User: How can an antibody grip a surface where hydrophobic side chains lie among charged ones, beside an acidic tail? My target is 50S ribosomal protein L7ae from Bacillota.

Target: MKNRNSEAGKFYSYLGLAMRAGRVVSGEDAVESAARRGKVQLLIVAEDASENTRRKFSALARSYRIPEVISGKKELLGQAMGRAPRAVVGVTDRGFARMLSESVQGSVQENDEE

Starting Fv: VH: QVQLQESGPGLVKPSETLSLTCTVSGFSGFGGNLHWVRQAPGKGLEWLGVIIFKYFRTYNTPFTSRLTISVDTSKNQFSLKLSSVTAADTAVYYCARSRRMPLLHWGQGTLVTVSS VL: EIVLTQSPDFQSVTPKEKVTITCRASQSVGYELHWYQQKPDQSPKLLIKHASTRQSGIPSRFSGSGSGTDFTLTINSLEAEDAATYYCQQNILLFSTFGQGTKLEIK

Predicted starting complex, target first:
């Protein structure tokens, strides 16, 4: 029952919320189009995306100065959004981008070790 | 107590891949965020990237095409690979750890020189 | 990208003086601004976290203040051992940047 990825679970739960709020684009063409128009606030690339996809979107993120996070597998991204596996996801809202970024840090305490 | 120790070659040829390993002591060390930071001789600190929960990675923008951070939990290690190096990549490389944002634990640093 | 600009780049100081170092962020970082000290040939050391919270073991002469885009590190009665380079750091959206550094030397 113990889920070592419970904080990572928050990330995917919040991604689902962002999707339902209409603040997510997914798929390479849609994400590229949104990024070129300055709409992407956080770029998420699956760890098992093809090398060509990873290079394309790393270059895109660099060119448009978009923060890039490499996530778990395509299946996890798809499941979080109620979709088929997705290699690339763009978050188009700054508030959701911040909430997603904070979700991976939120429950760990400083100086737990003594 | 969490301790970090960098290791790897001190000399790398231009165009090759710089590869470093950080050994993390203290079991709770992998419960936090694991960073690489570098410092060119006489220059300031430059953050390279982070890996979180062994999966999530964020790389500093200039490095997104050349940098890979990975973890090997069986060896209590995380690693840096920086491809296509030039003399501009000569620096002291630090591994560091945070639980939230501030970098509380630092390795001693290791100098990597890129020279033909 | 959030750029942190420190002032001054360098300051020669006399012991027991009050020293003020500033860090300005190109965008708001709220309170997520941290200060580090680095002595020659040593790793950086965390001094102040979250703009104003002193890290355990840091002398009370060090203090931090500010929020948003403007931050200050103050050393209230400088000691010789405080000769070092000081860096501010932000970490918004899991993206971190450092300021360019401020070097303090003893007169």
């Amino acid at each position: 029952m113990k889920n070592r990825n419970s904080e990572a679970g928050k990330f995917y739960s919040y991604l689902g919320l962002a999707m339902r709020a209409g603040r997510v684009v997914s798929g390479e063409d849609a994400v590229e189009s949104a990024a070129r128009r300055g709409k992407v606030q956080l770029l998420i690339v699956a760890e098992d995306a093809s090398e060509n996809t990873r290079r394309k979107f790393s270059a895109l993120a660099r060119s448009y100065r978009i923060p890039e996070v490499i996530s778990g597998k395509k299946e996890l991204l798809g499941q979080a959004m109620g979709r088929a596996p997705r290699a690339v996801v763009g978050v188009t809202d700054r508030g959701f981008a911040r909430m997603l970024s904070e979700s991976v840090q939120g429950s760990v305490q400083e100086n737990d070790e003594e | 107590q969490v301790q970090l120790q960098e290791s790897g070659p001190g000399l790398v040829k231009p165009s090759e891949t710089l590869s470093l390993t950080c050994t993390v002591s203290g079991f709770s060390g992998f419960g936090g965020n694991l960073h690489w930071v570098r410092q060119a001789p006489g220059k300031g600190l430059e953050w390279l990237g982070v890996i979180i929960f062994k999966y999530f990675r964020t790389y500093n923008t200039p490095f997104t095409s050349r940098l890979t951070i990975s973890v090997d939990t069986s060896k209590n290690q995380f690693s840096l690979k920086l491809s296509s190096v030039t003399a501009a990549d000569t620096a002291v490389y630090y591994c560091a750890r945070s639980r939230r944002m501030p970098l509380l634990h630092w390795g001693q640093g290791t100098l990597v020189t890129v020279s033909s | 990208e959030i750029v942190l600009t420190q002032s001054p780049d360098f300051q020669s100081v006399t012991p027991k003086e009050k020293v003020t170092i500033t860090c300005r962020a190109s965008q708001s970082v709220g309170y997520e601004l941290h200060w580090y000290q680095q002595k020659p040939d040593q790793s950086p050391k965390l001094l102040i976290k979250h703009a104003s919270t002193r890290q355990s073991g840091i002398p009370s002469r060090f203090s931090g203040s500010g929020s948003g885009t403007d931050f200050t590190l103050t050393i209230n009665s400088l000691e010789a051992e405080d000769a070092a380079t000081y860096y501010c750091q932000q970490n918004i959206l899991l993206f971190s940047t450092f300021g360019q550094g401020t070097k303090l030397e003893i007169k």

Model: It has to cover the nonpolar patches while giving buried polar groups partners. All structures and binding outcomes here are computed, not measured. Numbering is sequential along each chain; binder residues carry VH or VL, and unlabelled residues are the target's.

User: Does VH Tyr55→Glu + VL Leu93→Tyr give better affinity than the starting design?

Model: No, predicted affinity is far poorer. In the baseline, VH Tyr55 grazes Glu47 and Ile70, while VL Leu93 rests against Pro67, Ala97 and Arg98. The variant cannot be placed reliably. Charge repulsion near Glu47 or crowding by the new ring could be responsible.

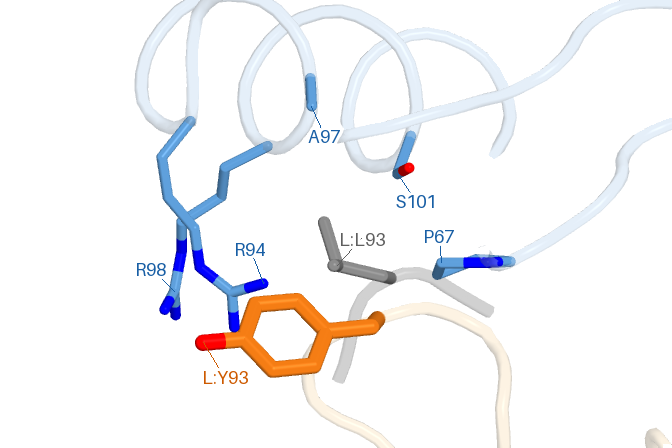
VL Leu93→Tyr overlaid on the baseline pose, with the old side chain gray, the new one orange, and target residues including Pro67, Ala97 and Arg98 blue. Throughout, dashed lines are the polar contacts of just the one model drawn; the text counts only contacts that most of the models share.

User: What's the binding outcome of VH Arg100→Asp?

Model: A large predicted reduction. The arginine only brushes Gln105, Gly106 and Glu110, yet the variant has no dependable pose. Reversing a charge beside the acidic tail plausibly turns attraction into repulsion.

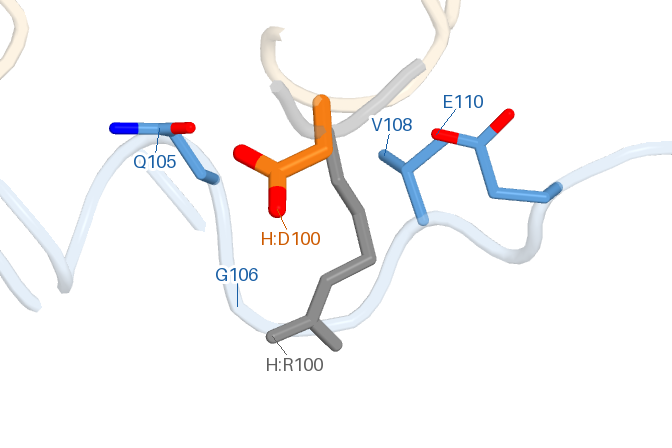
VH Arg100→Asp overlaid on the baseline pose near Gln105, Gly106 and Glu110.

User: Does VH Phe56→Leu + VL Leu94→Thr disrupt association?

Model: Yes, modelled association is severely disrupted. VH Phe56 nestles among Ala8, Phe11, Tyr12, Val69, Ser71 and Val104, and VL Leu94 meets Ser101, Val104 and Gln105. Both replacements offer less nonpolar surface, which may explain why no clear pose emerges.

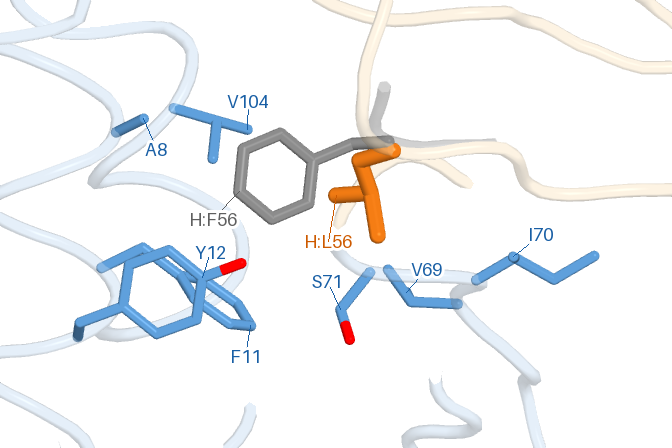
VH Phe56→Leu overlaid on the baseline pose near Phe11, Val69 and Val104.

User: Does VH Ser28→His + VH Asn33→Gln improve affinity?

Model: No, expected affinity is poorer. The original residues lightly touch Glu113 and Gln105, respectively, and the variant's placement is uncertain. Such sparse contacts don't explain the loss.

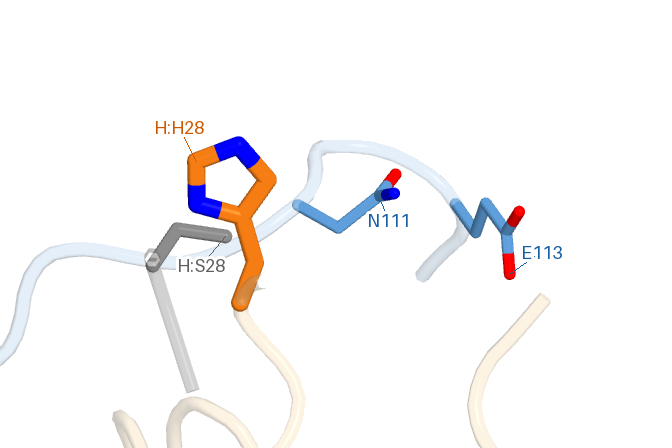
VH Ser28→His near Asn111 and Glu113.

User: How does VL Leu93→Thr affect binding?

Model: Predicted binding falls sharply, with no trustworthy pose. Threonine is probably too short and polar to replace leucine against Pro67, Ala97 and Arg98. The earlier tyrosine may have the opposite size problem, though it never appears alone.

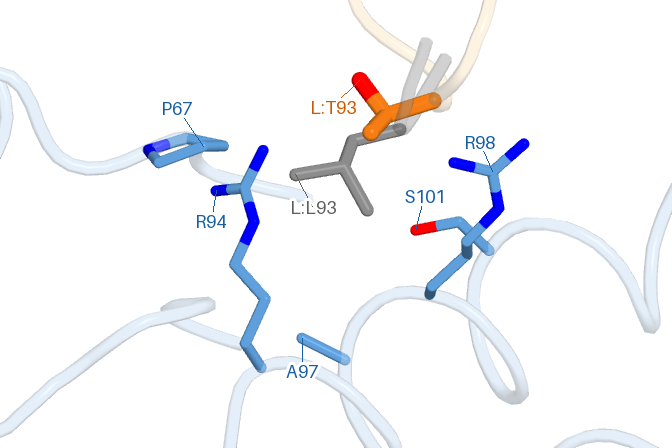
VL Leu93→Thr overlaid on the baseline pose near Pro67, Ala97 and Arg98.

User: Is association disrupted by VH Thr58→Val + VH Arg99→Lys?

Model: Yes, it is predicted to weaken. VH Thr58 skims Glu68 and Val69. VH Arg99 lies against Val108, hydrogen-bonds to the Gln109 backbone and forms a salt bridge with Asp112. Lysine keeps the charge but lacks arginine's spread of hydrogen-bond donors. With the new pose unresolved, either substitution could be at fault.

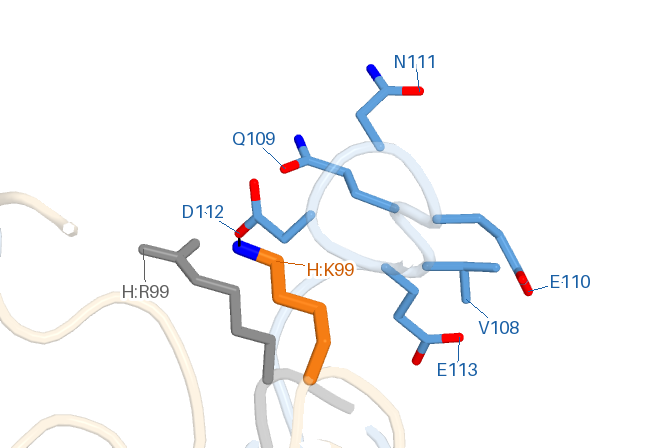
VH Arg99→Lys near Val108, Gln109 and Asp112.

User: Does VL Ile92→Tyr + VL Leu94→Tyr give better affinity?

Model: No, computed affinity is much poorer. VL Ile92 only grazes Arg94 and Arg98, whereas VL Leu94 sits against Ser101, Val104 and Gln105. No reliable pose results, perhaps because a ring is hard to fit at the more closely packed position.

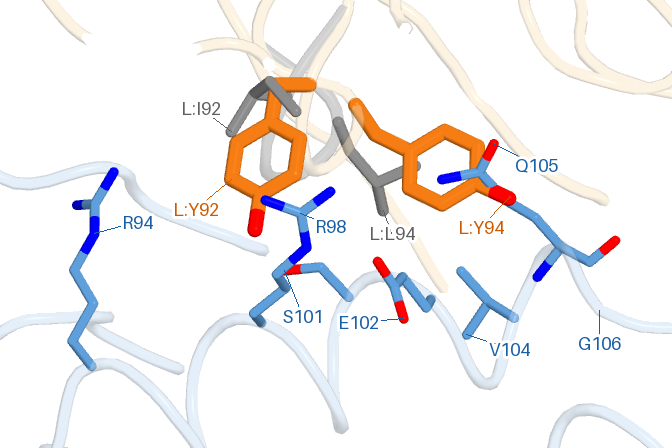
VL Ile92→Tyr + VL Leu94→Tyr overlaid on the baseline pose near Arg94, Arg98, Ser101 and Gln105.

User: What's the outcome of VL Ile92→Tyr alone?

Model: A predicted improvement, making this the baseline. Like isoleucine, the tyrosine just brushes Arg94 and Arg98, so local contacts don't explain the gain; elsewhere, VH Tyr55 now meets Ser71. The result points to VL Leu94→Tyr as the liability in the preceding pair.

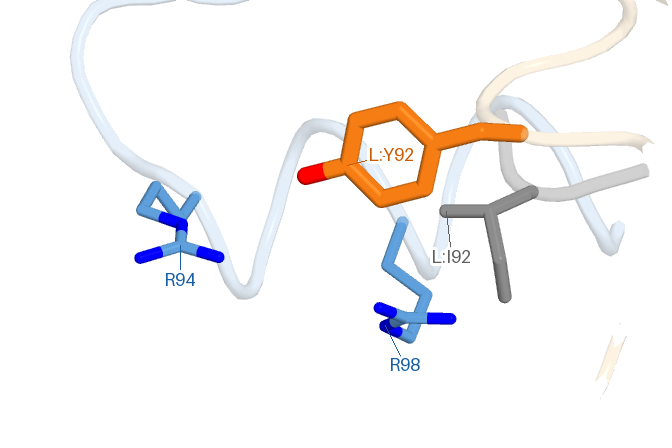
VL Ile92→Tyr beside Arg94 and Arg98.

User: Does VH Ile52→Lys + VL Ser96→Ile disrupt association?

Model: No, modelled association is promoted, and both substitutions join the baseline. VH position 52 trades packing against Val104 for a hydrogen bond to the Gln105 backbone, a natural partner for lysine's amine. VL position 96 has no persistent target contact before or after, but could act indirectly. The pose shifts: VH Phe56 gains contact with Val69, while VH Phe53 leaves Ala8 and VH Tyr55 leaves Ser71 and Gly72.

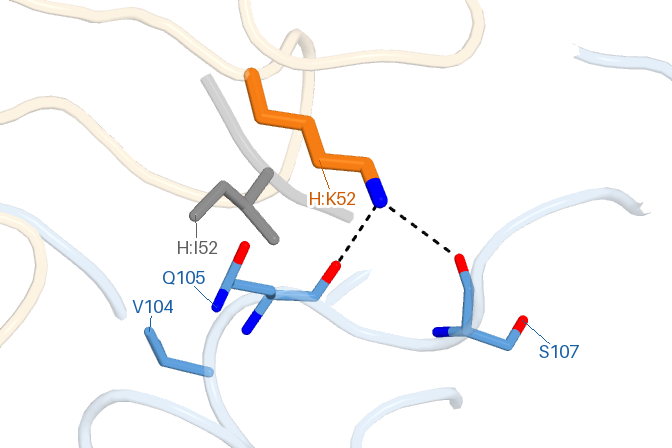
VH Ile52→Lys near Val104, Gln105 and Ser107.

User: Does VH Lys52→His + VH Arg100→Leu raise affinity over this baseline?

Model: No, predicted affinity is far poorer, and the pose is uncertain. Histidine may not reach the Gln105 backbone as lysine does. Leucine replaces an arginine that only skims Gln105 but, as the aspartate variant suggests, may supply useful positive charge.

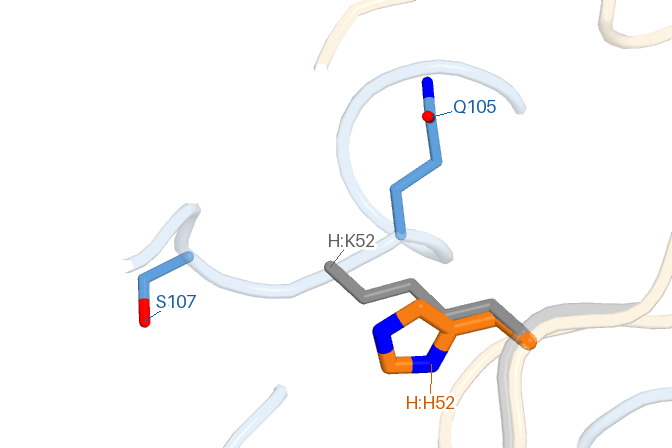
VH Lys52→His overlaid on the baseline pose near Gln105 and Ser107.

User: What happens to binding with VH Arg99→Lys + VL Glu32→Lys?

Model: A large computed reduction. VL Glu32 forms a salt bridge with Arg98; its replacement, probably repelled, merely grazes Gln105. At VH position 99, light contacts along the tail dwindle to Asp112. The binder shifts, pulling VH Phe56 off Val69 and VL Leu93 off Pro67 and Ala97. New contacts with Glu7, Ser107 and Gln105 apparently fail to compensate.

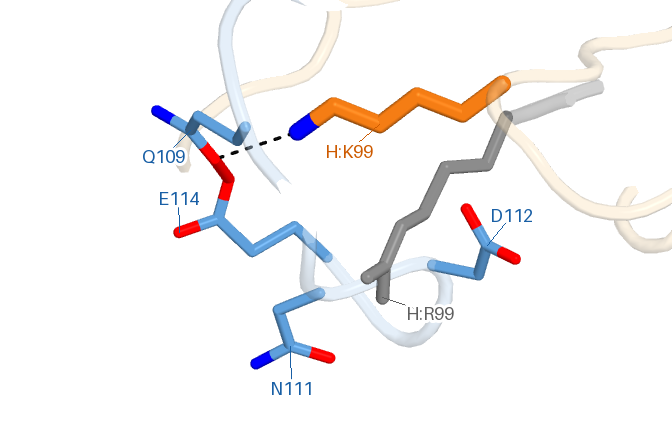
VH Arg99→Lys near Gln109 and Asp112, with the baseline binder overlaid on the new pose.

User: Does VH Arg99→Lys + VL Leu94→Tyr disrupt association?

Model: Yes, severely in the prediction, leaving no dependable pose. The baseline arginine brushes the tail, and the leucine rests on Ser101 and Gln105. Crowding by tyrosine would fit its earlier showing, although lysine may contribute.

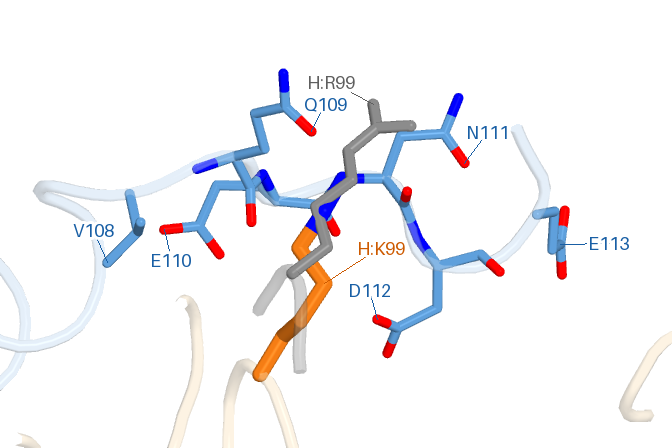
VH Arg99→Lys near Val108, Glu110 and Asp112.

User: Does VL Leu94→Val + VL Phe95→Tyr give better affinity?

Model: Yes, predicted affinity is better, and both are carried forward. Valine gives up Gln105, packs against Leu42, Pro67 and Ser101, and hydrogen-bonds through its backbone to Ser101. Tyrosine meets Pro67, where the baseline phenylalanine has no lasting contact. VL Glu32 adds packing against Arg98, the VL Asn91 backbone bonds to that arginine, and VH Arg100 meets Glu110. The loop seems to seat more closely, though neither substitution can be credited alone.

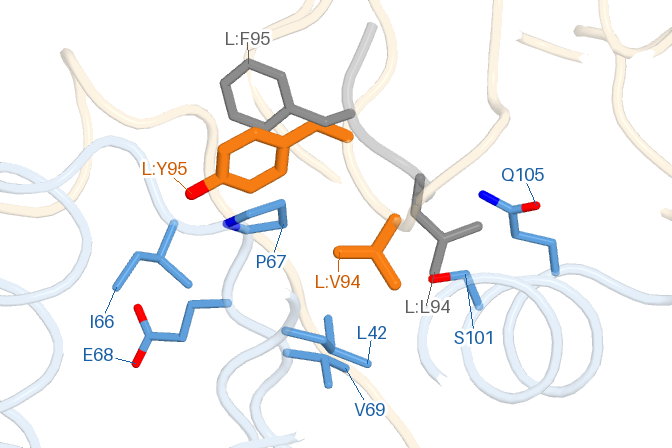
VL Leu94→Val + VL Phe95→Tyr near Leu42, Pro67 and Ser101.

User: What's the binding outcome of VL Asn91→Thr?

Model: A steep predicted reduction. Asparagine hydrogen-bonds to Arg98 and Gln105 through its backbone, and to Gln105 through its side chain. Threonine hardly reaches Gln105. VL Leu93 also loses Pro67 and VL Val94 loses Leu42, while contacts appear with Val104, Glu47 and Val69. The amide probably helps position the whole loop.

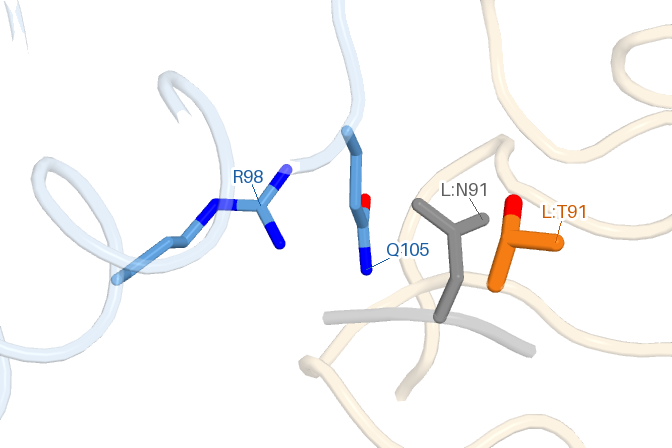
VL Asn91→Thr beside Arg98 and Gln105.

User: Does VH Phe53→Gly + VL Asn91→Thr disrupt association?

Model: Yes, modelled association is strongly disrupted. Threonine again forfeits the hydrogen bonds, only brushing Arg98 and Gln105, and VL Leu93 and VL Val94 both lose Pro67. Neither residue at VH position 53 steadily contacts the target, and the threonine could account for the loss by itself.

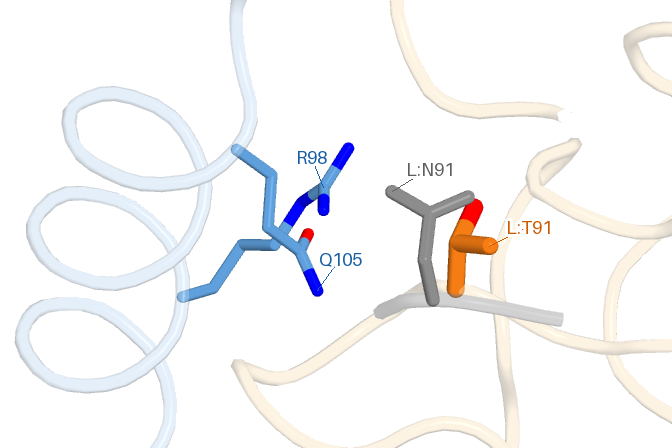
VL Asn91→Thr in the paired variant, beside Arg98 and Gln105.

User: Which design is best overall?

Model: The one carrying VH Ile52→Lys + VL Ile92→Tyr + VL Leu94→Val + VL Phe95→Tyr + VL Ser96→Ile. Its predicted binding is far better than the starting design's, and its interface is confidently modelled.

Final Fv: VH: QVQLQESGPGLVKPSETLSLTCTVSGFSGFGGNLHWVRQAPGKGLEWLGVIKFKYFRTYNTPFTSRLTISVDTSKNQFSLKLSSVTAADTAVYYCARSRRMPLLHWGQGTLVTVSS VL: EIVLTQSPDFQSVTPKEKVTITCRASQSVGYELHWYQQKPDQSPKLLIKHASTRQSGIPSRFSGSGSGTDFTLTINSLEAEDAATYYCQQNYLVYITFGQGTKLEIK

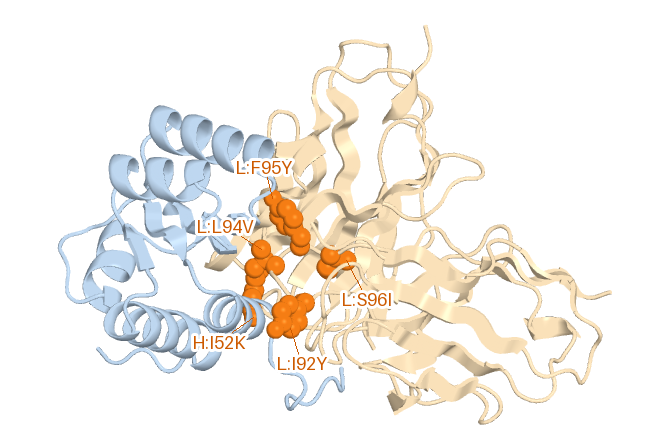
The whole final complex, with the target pale blue, the binder pale orange and the substituted side chains as orange spheres.

User: What does this target want from a binder?

Model: The predictions favor a closely fitted VL loop: an amide at 91 for Gln105, tyrosine at 92 against Arg94 and Arg98, and leucine at 93, compact valine at 94 and tyrosine at 95 around Pro67. In VH, they favor aromatic Phe56 against the target's Phe11, Val69 and Val104, with the VH Arg57 backbone pairing with Ile70.

Complementary charges surround this core in the final model: VL Glu32 with Arg98, VH Arg100 near Glu110, and VH Lys52 with Glu7 as well as the Val104 backbone. The predictions argue against an acid at VH 100, threonine at VL 91 or 93, and a bulky ring at VL 94. Less certainly, since these appear only in pairs, they also discourage shrinking VH Phe56, swapping VH Arg99 for lysine and reversing the charge of VL Glu32.